Mutational analysis of a minibinder against a Paenibacillus nitroreductase family protein

The target was a nitroreductase family protein from Paenibacillus dokdonensis, and the binder a 63-residue miniprotein.

Target sequence: MESKQLIKERRTIRRFSDRSVQSQRLLELLSEAERLYSDEEPVRTRYIFALSPDEKLRLADYLMEKAVENSIVKVALSPILKSYHKHFRQVPAIIIVVAQQSGDRIQDEMIFGTTCRIIQSFQLLAWEEGMGMLWMTDPLLMKEAFFKNIGIKEGEKFMGMLNIGYPEKVPKGRSRTLAEKRWDVLEGLN

Starting binder: MTLEDLVRMYNNSGGLSYEEVGKLLKAEIAKEFPGLTDEEKDEMAKAEMIMVALFKYELPPDN

This is the structural model for those sequences.
């Protein structure tokens, strides 16, 4: 399959079927994606898996732990929390991606770029095997309180949360906006 | 209110900030739970905002 066609065909997948995702296969695909960028620079990514129902429920609880300390509020939230936990259980696999920081701004920017390329390559490799992903990097999730709750260590950066599984339905492609409306062109160039 | 209803409310807000949506959630909480203190309503709204952040892309309204 040509790379352009693969890139055009891959879709962000937000809803998943009941089909299980094999953790061993995910590890193999991650290793493959990392090898694409293992030139002379060591890969600095770490992954936290939540695959079993208990692991996913623990992750759901960790994410709420700092937000809800009051027992009266917990009771009031009970119906919504039930739905919240149900939706976590329906995600076949969750991977939290973390990058170890060096403390040097330029090196950390390079680590960020390499990590994003690994994640994108991983998404493409998984798509070839029928698995889709949603990569979440919401600013509210990037707050320090969530870092501690989900096992992110000092000197690490949260790179996102991947929801992974076989699609319930593959969305249709979108029309593209012409890119040159955002380009500045010097005289005599392109 | 379900998680889907909460996410739908956020998505239908037309691009409001998290602070603005938090105020809307607090107002809705006050209607449903008039007995909560102001601090308890704030805590509940904060928890609902975290749920929105986690699921706003996974549970979009059909459009």
């Amino acid at each position: 399959m040509e790379s352009k066609q693969l890139i055009k065909e891959r879709r962000t997948i937000r809803r998943f079927s009941d089909r299980s995702v094999q953790s061993q296969r995910l590890l193999e695909l991650l290793s493959e994606a990392e090898r694409l960028y293992s030139d002379e620079e060591p890969v600095r990514t770490r992954y936290i898996f939540a695959l079993s129902p208990d692991e996913k429920l623990r992750l759901a609880d960790y994410l709420m732990e700092k937000a809800v300390e009051n027992s009266i509020v917990k009771v009031a939230l009970s119906p919504i929390l039930k739905s919240y936990h149900k939706h976590f259980r329906q995600v076949p696999a969750i991977i939290i991606v973390v990058a170890q920081q060096s403390g040097d701004r330029i090196q950390d920017e390079m680590i960020f770029g390499t990590t994003c390329r690994i994640i994108q390559s991983f998404q493409l490799l998984a798509w070839e095997e029928g698995m889709g992903m949603l990569w979440m990097t919401d600013p509210l999730l990037m707050k320090e309180a969530f870092f501690k709750n989900i096992g992110i260590k000092e000197g690490e950066k949260f790179m996102g949360m991947l929801n992974i599984g076989y699609p319930e339905k593959v969305p249709k492609g979108r029309s593209r906006t012409l890119a040159e409306k955002r380009w500045d062109v010097l005289e005599g160039l392109n | 209110m379900t998680l889907e209803d909460l996410v739908r409310m956020y998505n239908n807000s037309g691009g409001l900030s998290y602070e603005e949506v938090g105020k809307l959630l607090k107002a809705e909480i006050a209607k449903e739970f008039p007995g909560l203190t102001d601090e308890e309503k704030d805590e509940m709204a904060k928890a609902e905002m975290i749920m929105v952040a986690l699921f706003k892309y996974e549970l979009p309204p059909d459009n």

The target's site comprised a largely hydrophobic surface, including L63, M64, Y84, F88 and L141, bordered by the V68–N70 loop, H87, R14 and D138. The binder's third helix supplied most of the starting interface. All structures and effects reported here were computed, not measured. Mutated positions belong to the binder, and their contact partners to the target.

Step 1. E4L+E43R+A47L altered E4, which lay against target H87; E43, which hydrogen-bonded to the backbone of E69 and N70; and A47, which grazed M64 and L77. The mutations probably left the binder holding the target far less tightly. No reliable pose emerged, although arginine would be a poor partner for backbone NH groups that suit a carboxylate.

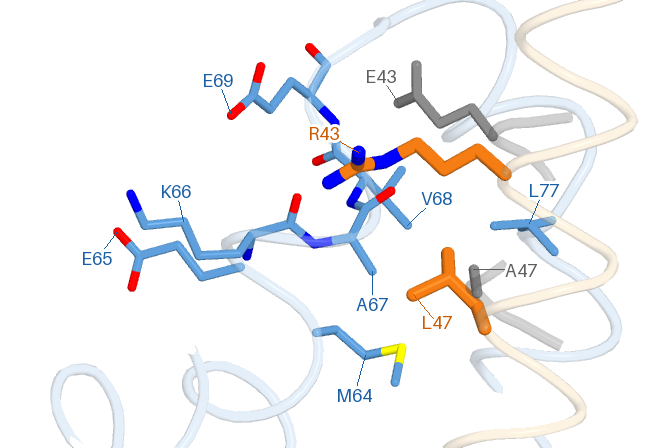
E43R and A47L near target M64, A67, E69 and L77, with the variant overlaid on the earlier pose (old side chains gray, new orange, target residues blue). Throughout, dashed lines are the polar contacts of just the one model drawn; the discussion ignores those that don't recur across predictions.

Step 2. T2N+M44S+Y57D+E58R replaced residues that had grazed target S83 (T2), packed against V73, A76 and L77 (M44), contacted R14 and L134 (Y57), and hydrogen-bonded to N163 (E58). The predicted affinity improved, and all four mutations were carried forward. R58 lay along R14, V91 and L134 and bonded to the H87 backbone, while the D57 backbone bonded to R14. These additions may have outweighed the packing surrendered by S44.

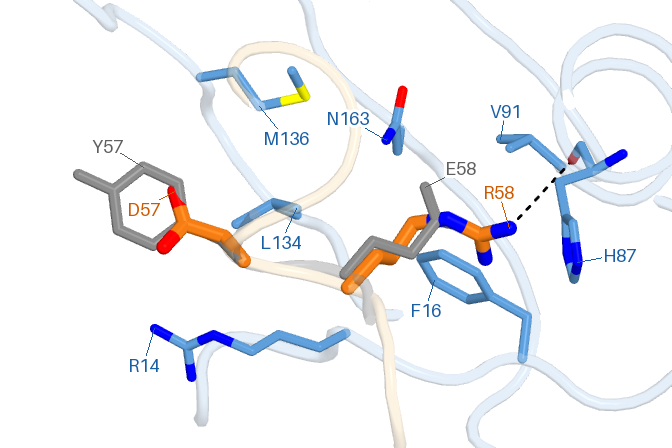
E58R and Y57D beside target R14, H87, V91 and L134.

Step 3. E43N+E48S+I50F+D57S changed the loop-bound E43, the marginal E48, I50 on target M64 and F146, and D57 at R14 and L134. Predicted affinity fell sharply. F50 reached additional hydrophobic residues, but N43 lost the loop hydrogen bonds and S57 left L134. Extra packing apparently could not compensate for a loosened loop.

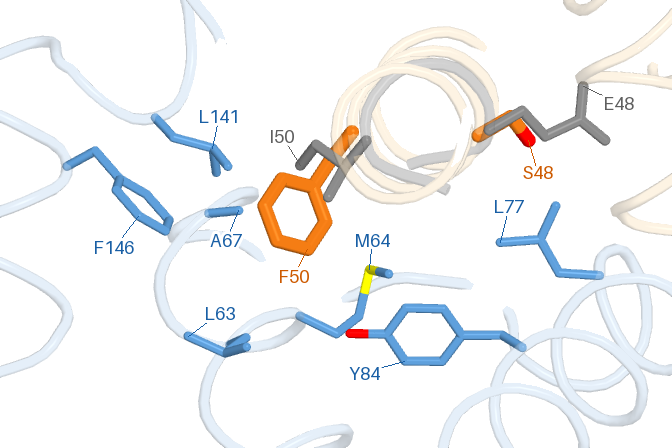
I50F and E48S among target L63, M64, L77 and F146.

Step 4. M1P+L3M+K56E involved M1, which brushed target I80; L3, which rested on S83 and H87; and K56, which formed a salt bridge with D138. Affinity was estimated to be far below that of the best design so far. M3 retained the leucine's contacts, whereas E56 turned to R14 and R15. These new salt bridges may have been a poor exchange for the one with D138.

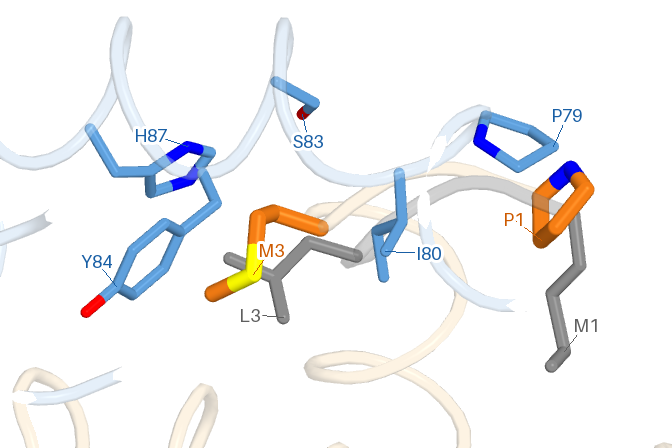
L3M and M1P near target P79, I80, S83 and H87.

Step 5. F33M+E43R+M49L replaced F33 on target A76, E43 on the V68–N70 loop, and M49 at the fringe of L140. With these in place, the target was predicted to be engaged less well. M33 and L49 kept their predecessors' contacts. R43 formed a salt bridge with E69 but lost the backbone bonds, suggesting that this loop's backbone mattered more than its charge.

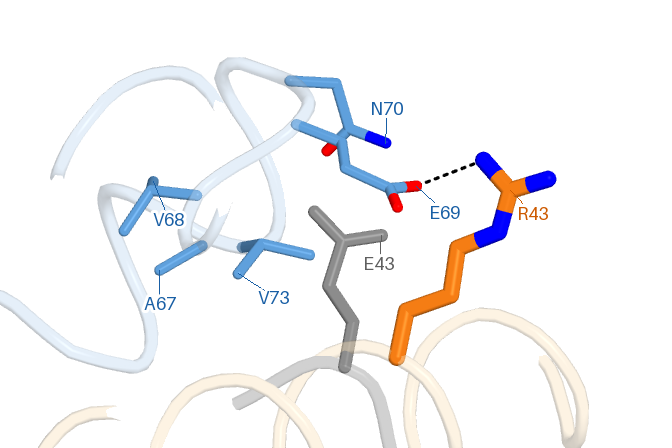
E43R beside target A67, V68, E69, N70 and V73.

Step 6. L3F+A53Q+L54I altered L3 at target S83 and H87, A53 against L140 and L141, and L54 among L63, Y84, L141 and M161. Binding probably became much weaker. F3 lost the backbone bond to S83, Q53 left L141, and I54 touched only Y84 and F88. Binder Y18 also released D138. A larger polar residue and a β-branched one plausibly fitted this hydrophobic surface poorly.

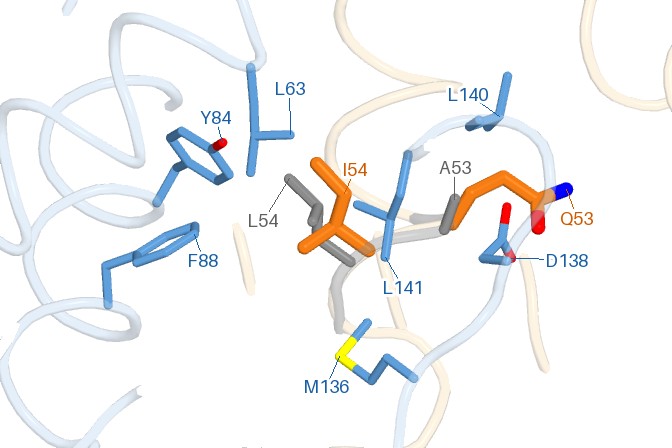
L54I and A53Q among target L63, Y84, F88, L140 and L141.

Step 7. N2T+L3F+A47W+F55Y changed the lightly engaged N2 and A47, L3 at target S83, and F55 against Y84, H87 and F88. The modelled affinity was compromised. The binder shifted: W47 met K66, A67, V73 and L140, Y55 exchanged H87 for A60 and Q90, and F3 left S83. The added bulk may have prevented the earlier seating.

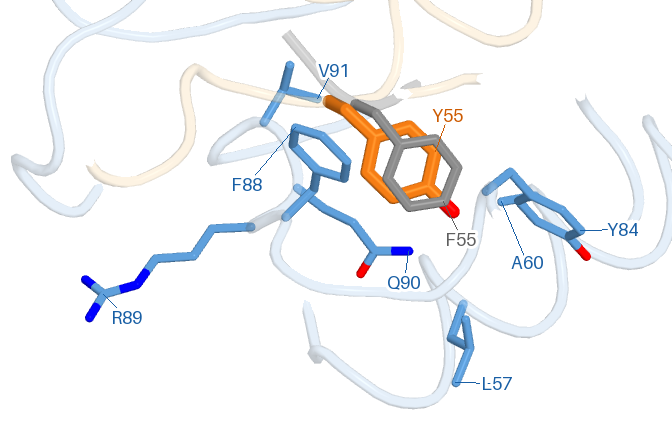
F55Y near target A60, Y84, F88 and Q90, with the old binder overlaid on the new pose.

Step 8. L3A+E40D+L54I+D57G affected L3 at target S83, E40 with its hydrogen bond to N70, L54 in the hydrophobic centre, and D57 at R14 and L134. Computed affinity dropped steeply, and the binder could not be placed with confidence. Shorter side chains may have fallen short of their partners, and glycine may have destabilized the helix.

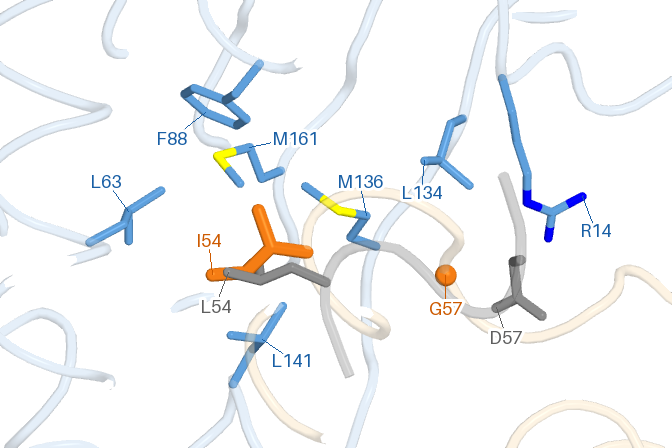
L54I and D57G near target R14, L63, L134 and M161.

Step 9. L3F+E43Q+F55Y replaced L3 and F55, which both contacted target H87, and the loop-bound E43. Estimated affinity lay well below that of the best design so far. Without a dependable pose the cause remained uncertain, although L3F and F55Y had also appeared together in the displaced binder of step 7.

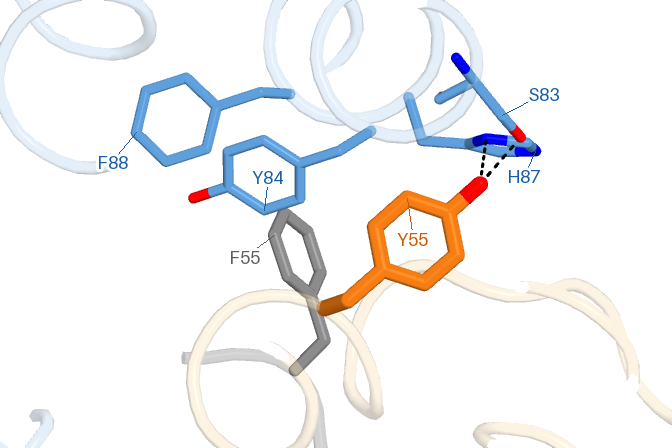
F55Y beside target S83, Y84, H87 and F88.

Step 10. N11H+M49L+L59I altered N11, which had no stable target contact; M49, which grazed target L140; and L59, which rested on H87. The target was predicted to be engaged better than by the best design so far, and all three mutations were retained. Their own contacts were unchanged. Elsewhere, binder L3 gained Y84, E48 gained L77 and R58 bonded to the R14 backbone, while other contacts lapsed. The interface offered no clear explanation.

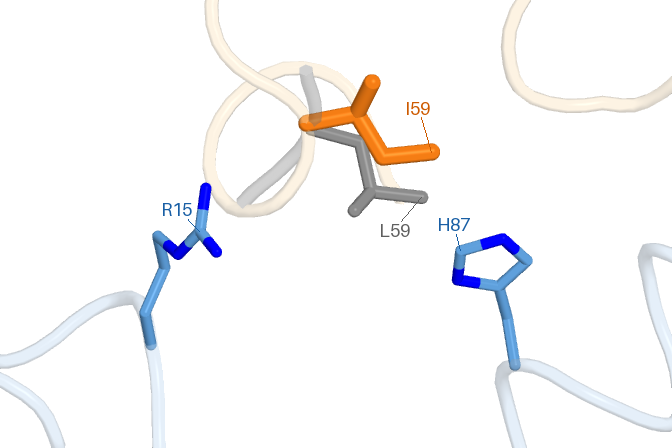
L59I near target R15 and H87.

Step 11. L3Y+I50L+L54F+I59L changed L3 and I59 at target H87, I50 on M64 and F146, and the central L54. The binder probably held the target much less tightly. Y3 bonded to H87 but lost S83 and Y84, L50 left F146, and L59 left H87. F54 gained M136 at the expense of Y84, L141 and M161, suggesting that shape mattered as well as hydrophobicity.

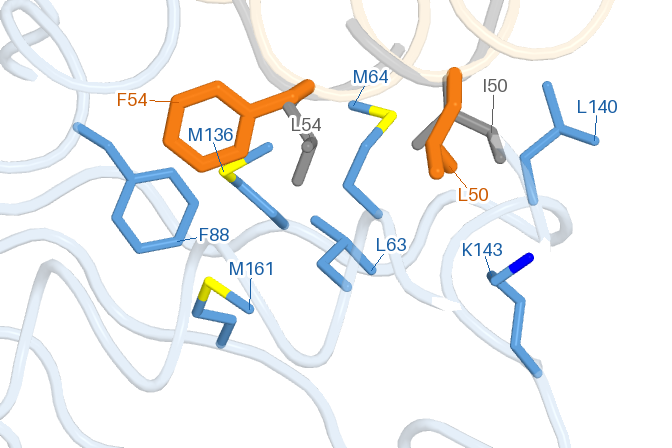
L54F and I50L among target L63, M64, F88, M136 and L140.

Step 12. L3V+E43K+R58E replaced L3 at target S83, E43 on the loop, and R58, which bonded to the R14 and H87 backbones. The predicted affinity was reduced. V3 preserved the leucine's contacts, but K43 only brushed A67, and E58 made just a hydrogen bond to H87. The charge reversals were therefore the likelier causes, since both removed bonds to the target's backbone.

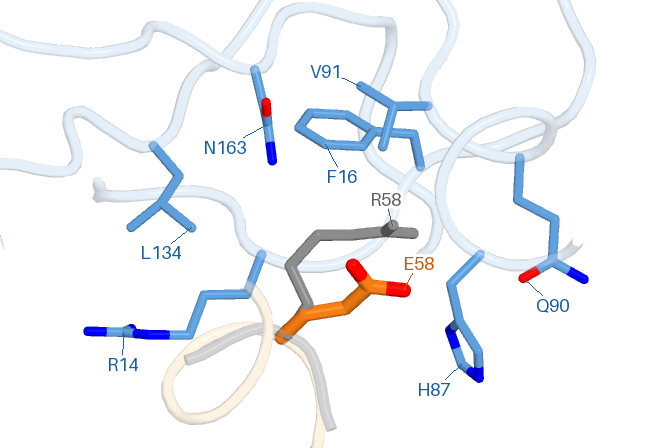
R58E near target R14, H87, V91 and L134.

Step 13. E43K+K56R+D57L altered E43 on the target loop, K56 paired with D138, and D57 against L134. Predicted affinity declined severely, and no credible pose was obtained. R56 conserved the positive charge, but lysine at position 43 could not accept hydrogen bonds as glutamate had, which may have contributed.

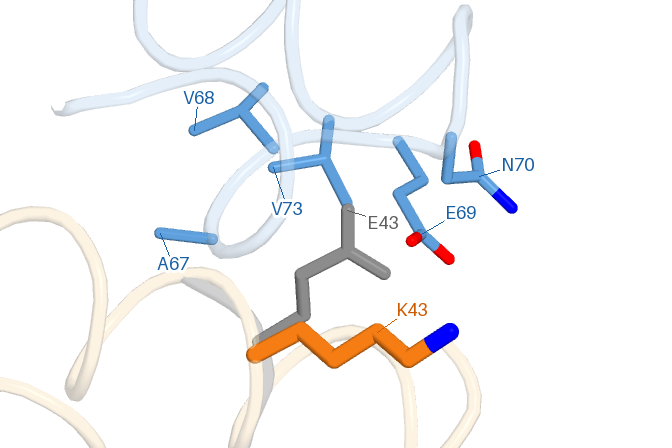
E43K beside target V68, E69 and N70, with the variant overlaid on the earlier pose.

Step 14. R8Q+M9V+N12D+E40Q changed three first-helix residues without lasting target contacts, together with E40, which bonded to target N70 and lay against V73. Affinity was estimated to be far lower than for the best design so far. The pose was unresolved, so a weakened N70 interaction could not be distinguished from a disturbed binder fold.

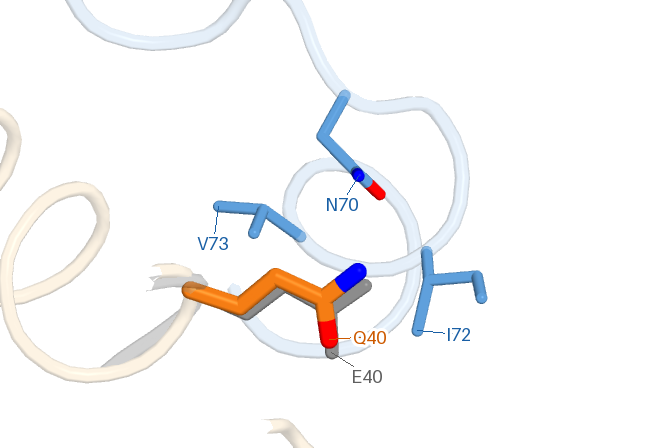
E40Q near target N70, I72 and V73, with the variant overlaid on the earlier pose.

Step 15. N2T+R58P+I59L replaced N2 near target I80 and S83, R58 with its bonds to R14 and H87, and I59 on H87. The target was predicted to be engaged far less well, and the binder's placement was uncertain. Proline was the most plausible cause, since it would remove arginine's hydrogen bond donors and could distort the helix end.

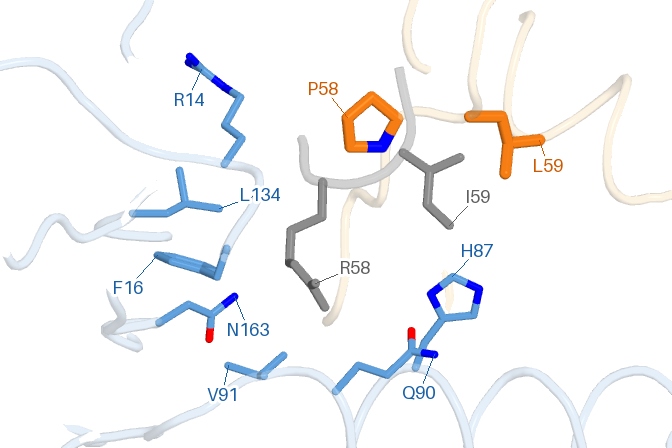
R58P and I59L near target R14, H87, V91 and L134, with the variant overlaid on the earlier pose.

Step 16. N2G+L3W+L36F+E43Q altered N2 and L3 near target S83, L36 at the edge of I72, and the loop-bound E43. The mutations probably weakened binding greatly. F36 packed against I72 and A76, but W3 retained only H87 and Q43 only A67. Tryptophan seemed too large for its site, and a neutral amide apparently could not replace the carboxylate.

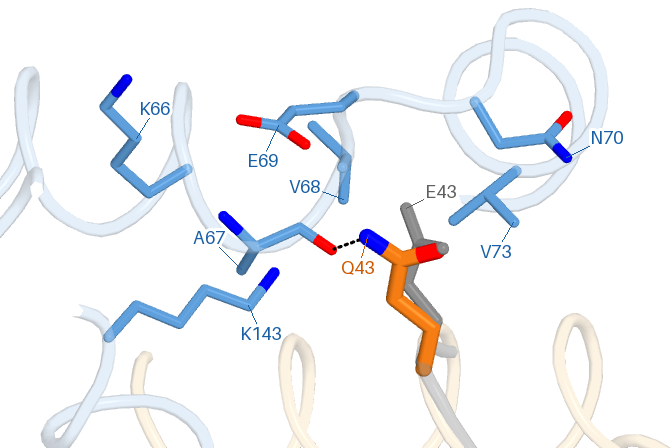
E43Q near target A67, V68, E69 and N70, with the old binder overlaid on the new pose.

The best design overall was that of step 10, carrying T2N+N11H+M44S+M49L+Y57D+E58R+L59I. It was predicted to bind better than the starting design, and its interface was modelled with confidence.

Final binder: MNLEDLVRMYHNSGGLSYEEVGKLLKAEIAKEFPGLTDEEKDESAKAELIMVALFKDRIPPDN

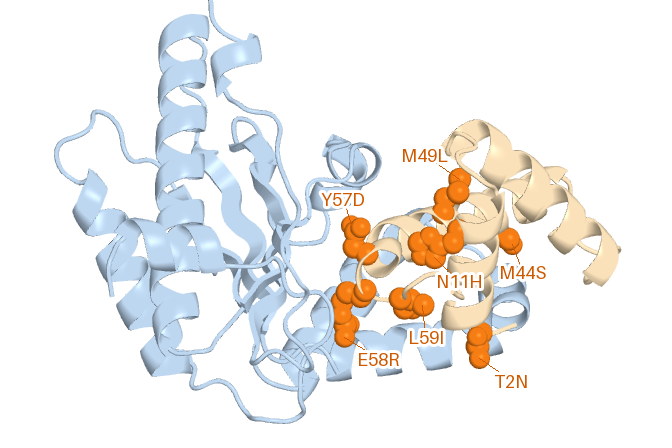
The final complex, with the target pale blue, the binder pale orange and side chains differing from the start as orange spheres.

Because mutations were always combined, individual preferences remained inferences. The predictions favored a hydrophobic centre on the binder's third helix, with I50, M51, L54 and F55 covering target M64, Y84, F88 and their neighbours, and a small A53 against L140 and L141. Binder L3 and I59 supplied aliphatic contacts with target H87, and the L3 backbone bonded to S83.

Around this centre, the predictions favored glutamates at binder positions 40 and 43 for the target's N70 and loop backbone, K56 and Y18 for target D138, and R58 for the backbone of target R14 and H87. Every variant replacing binder L3, E43 or L54 fared worse. The predictions thus argued against aromatic residues at binder positions 3 and 54, extra bulk at 47 and 53, glycine or proline at the end of the third helix, and charge reversal at 43, 56 or 58, even where a new salt bridge formed.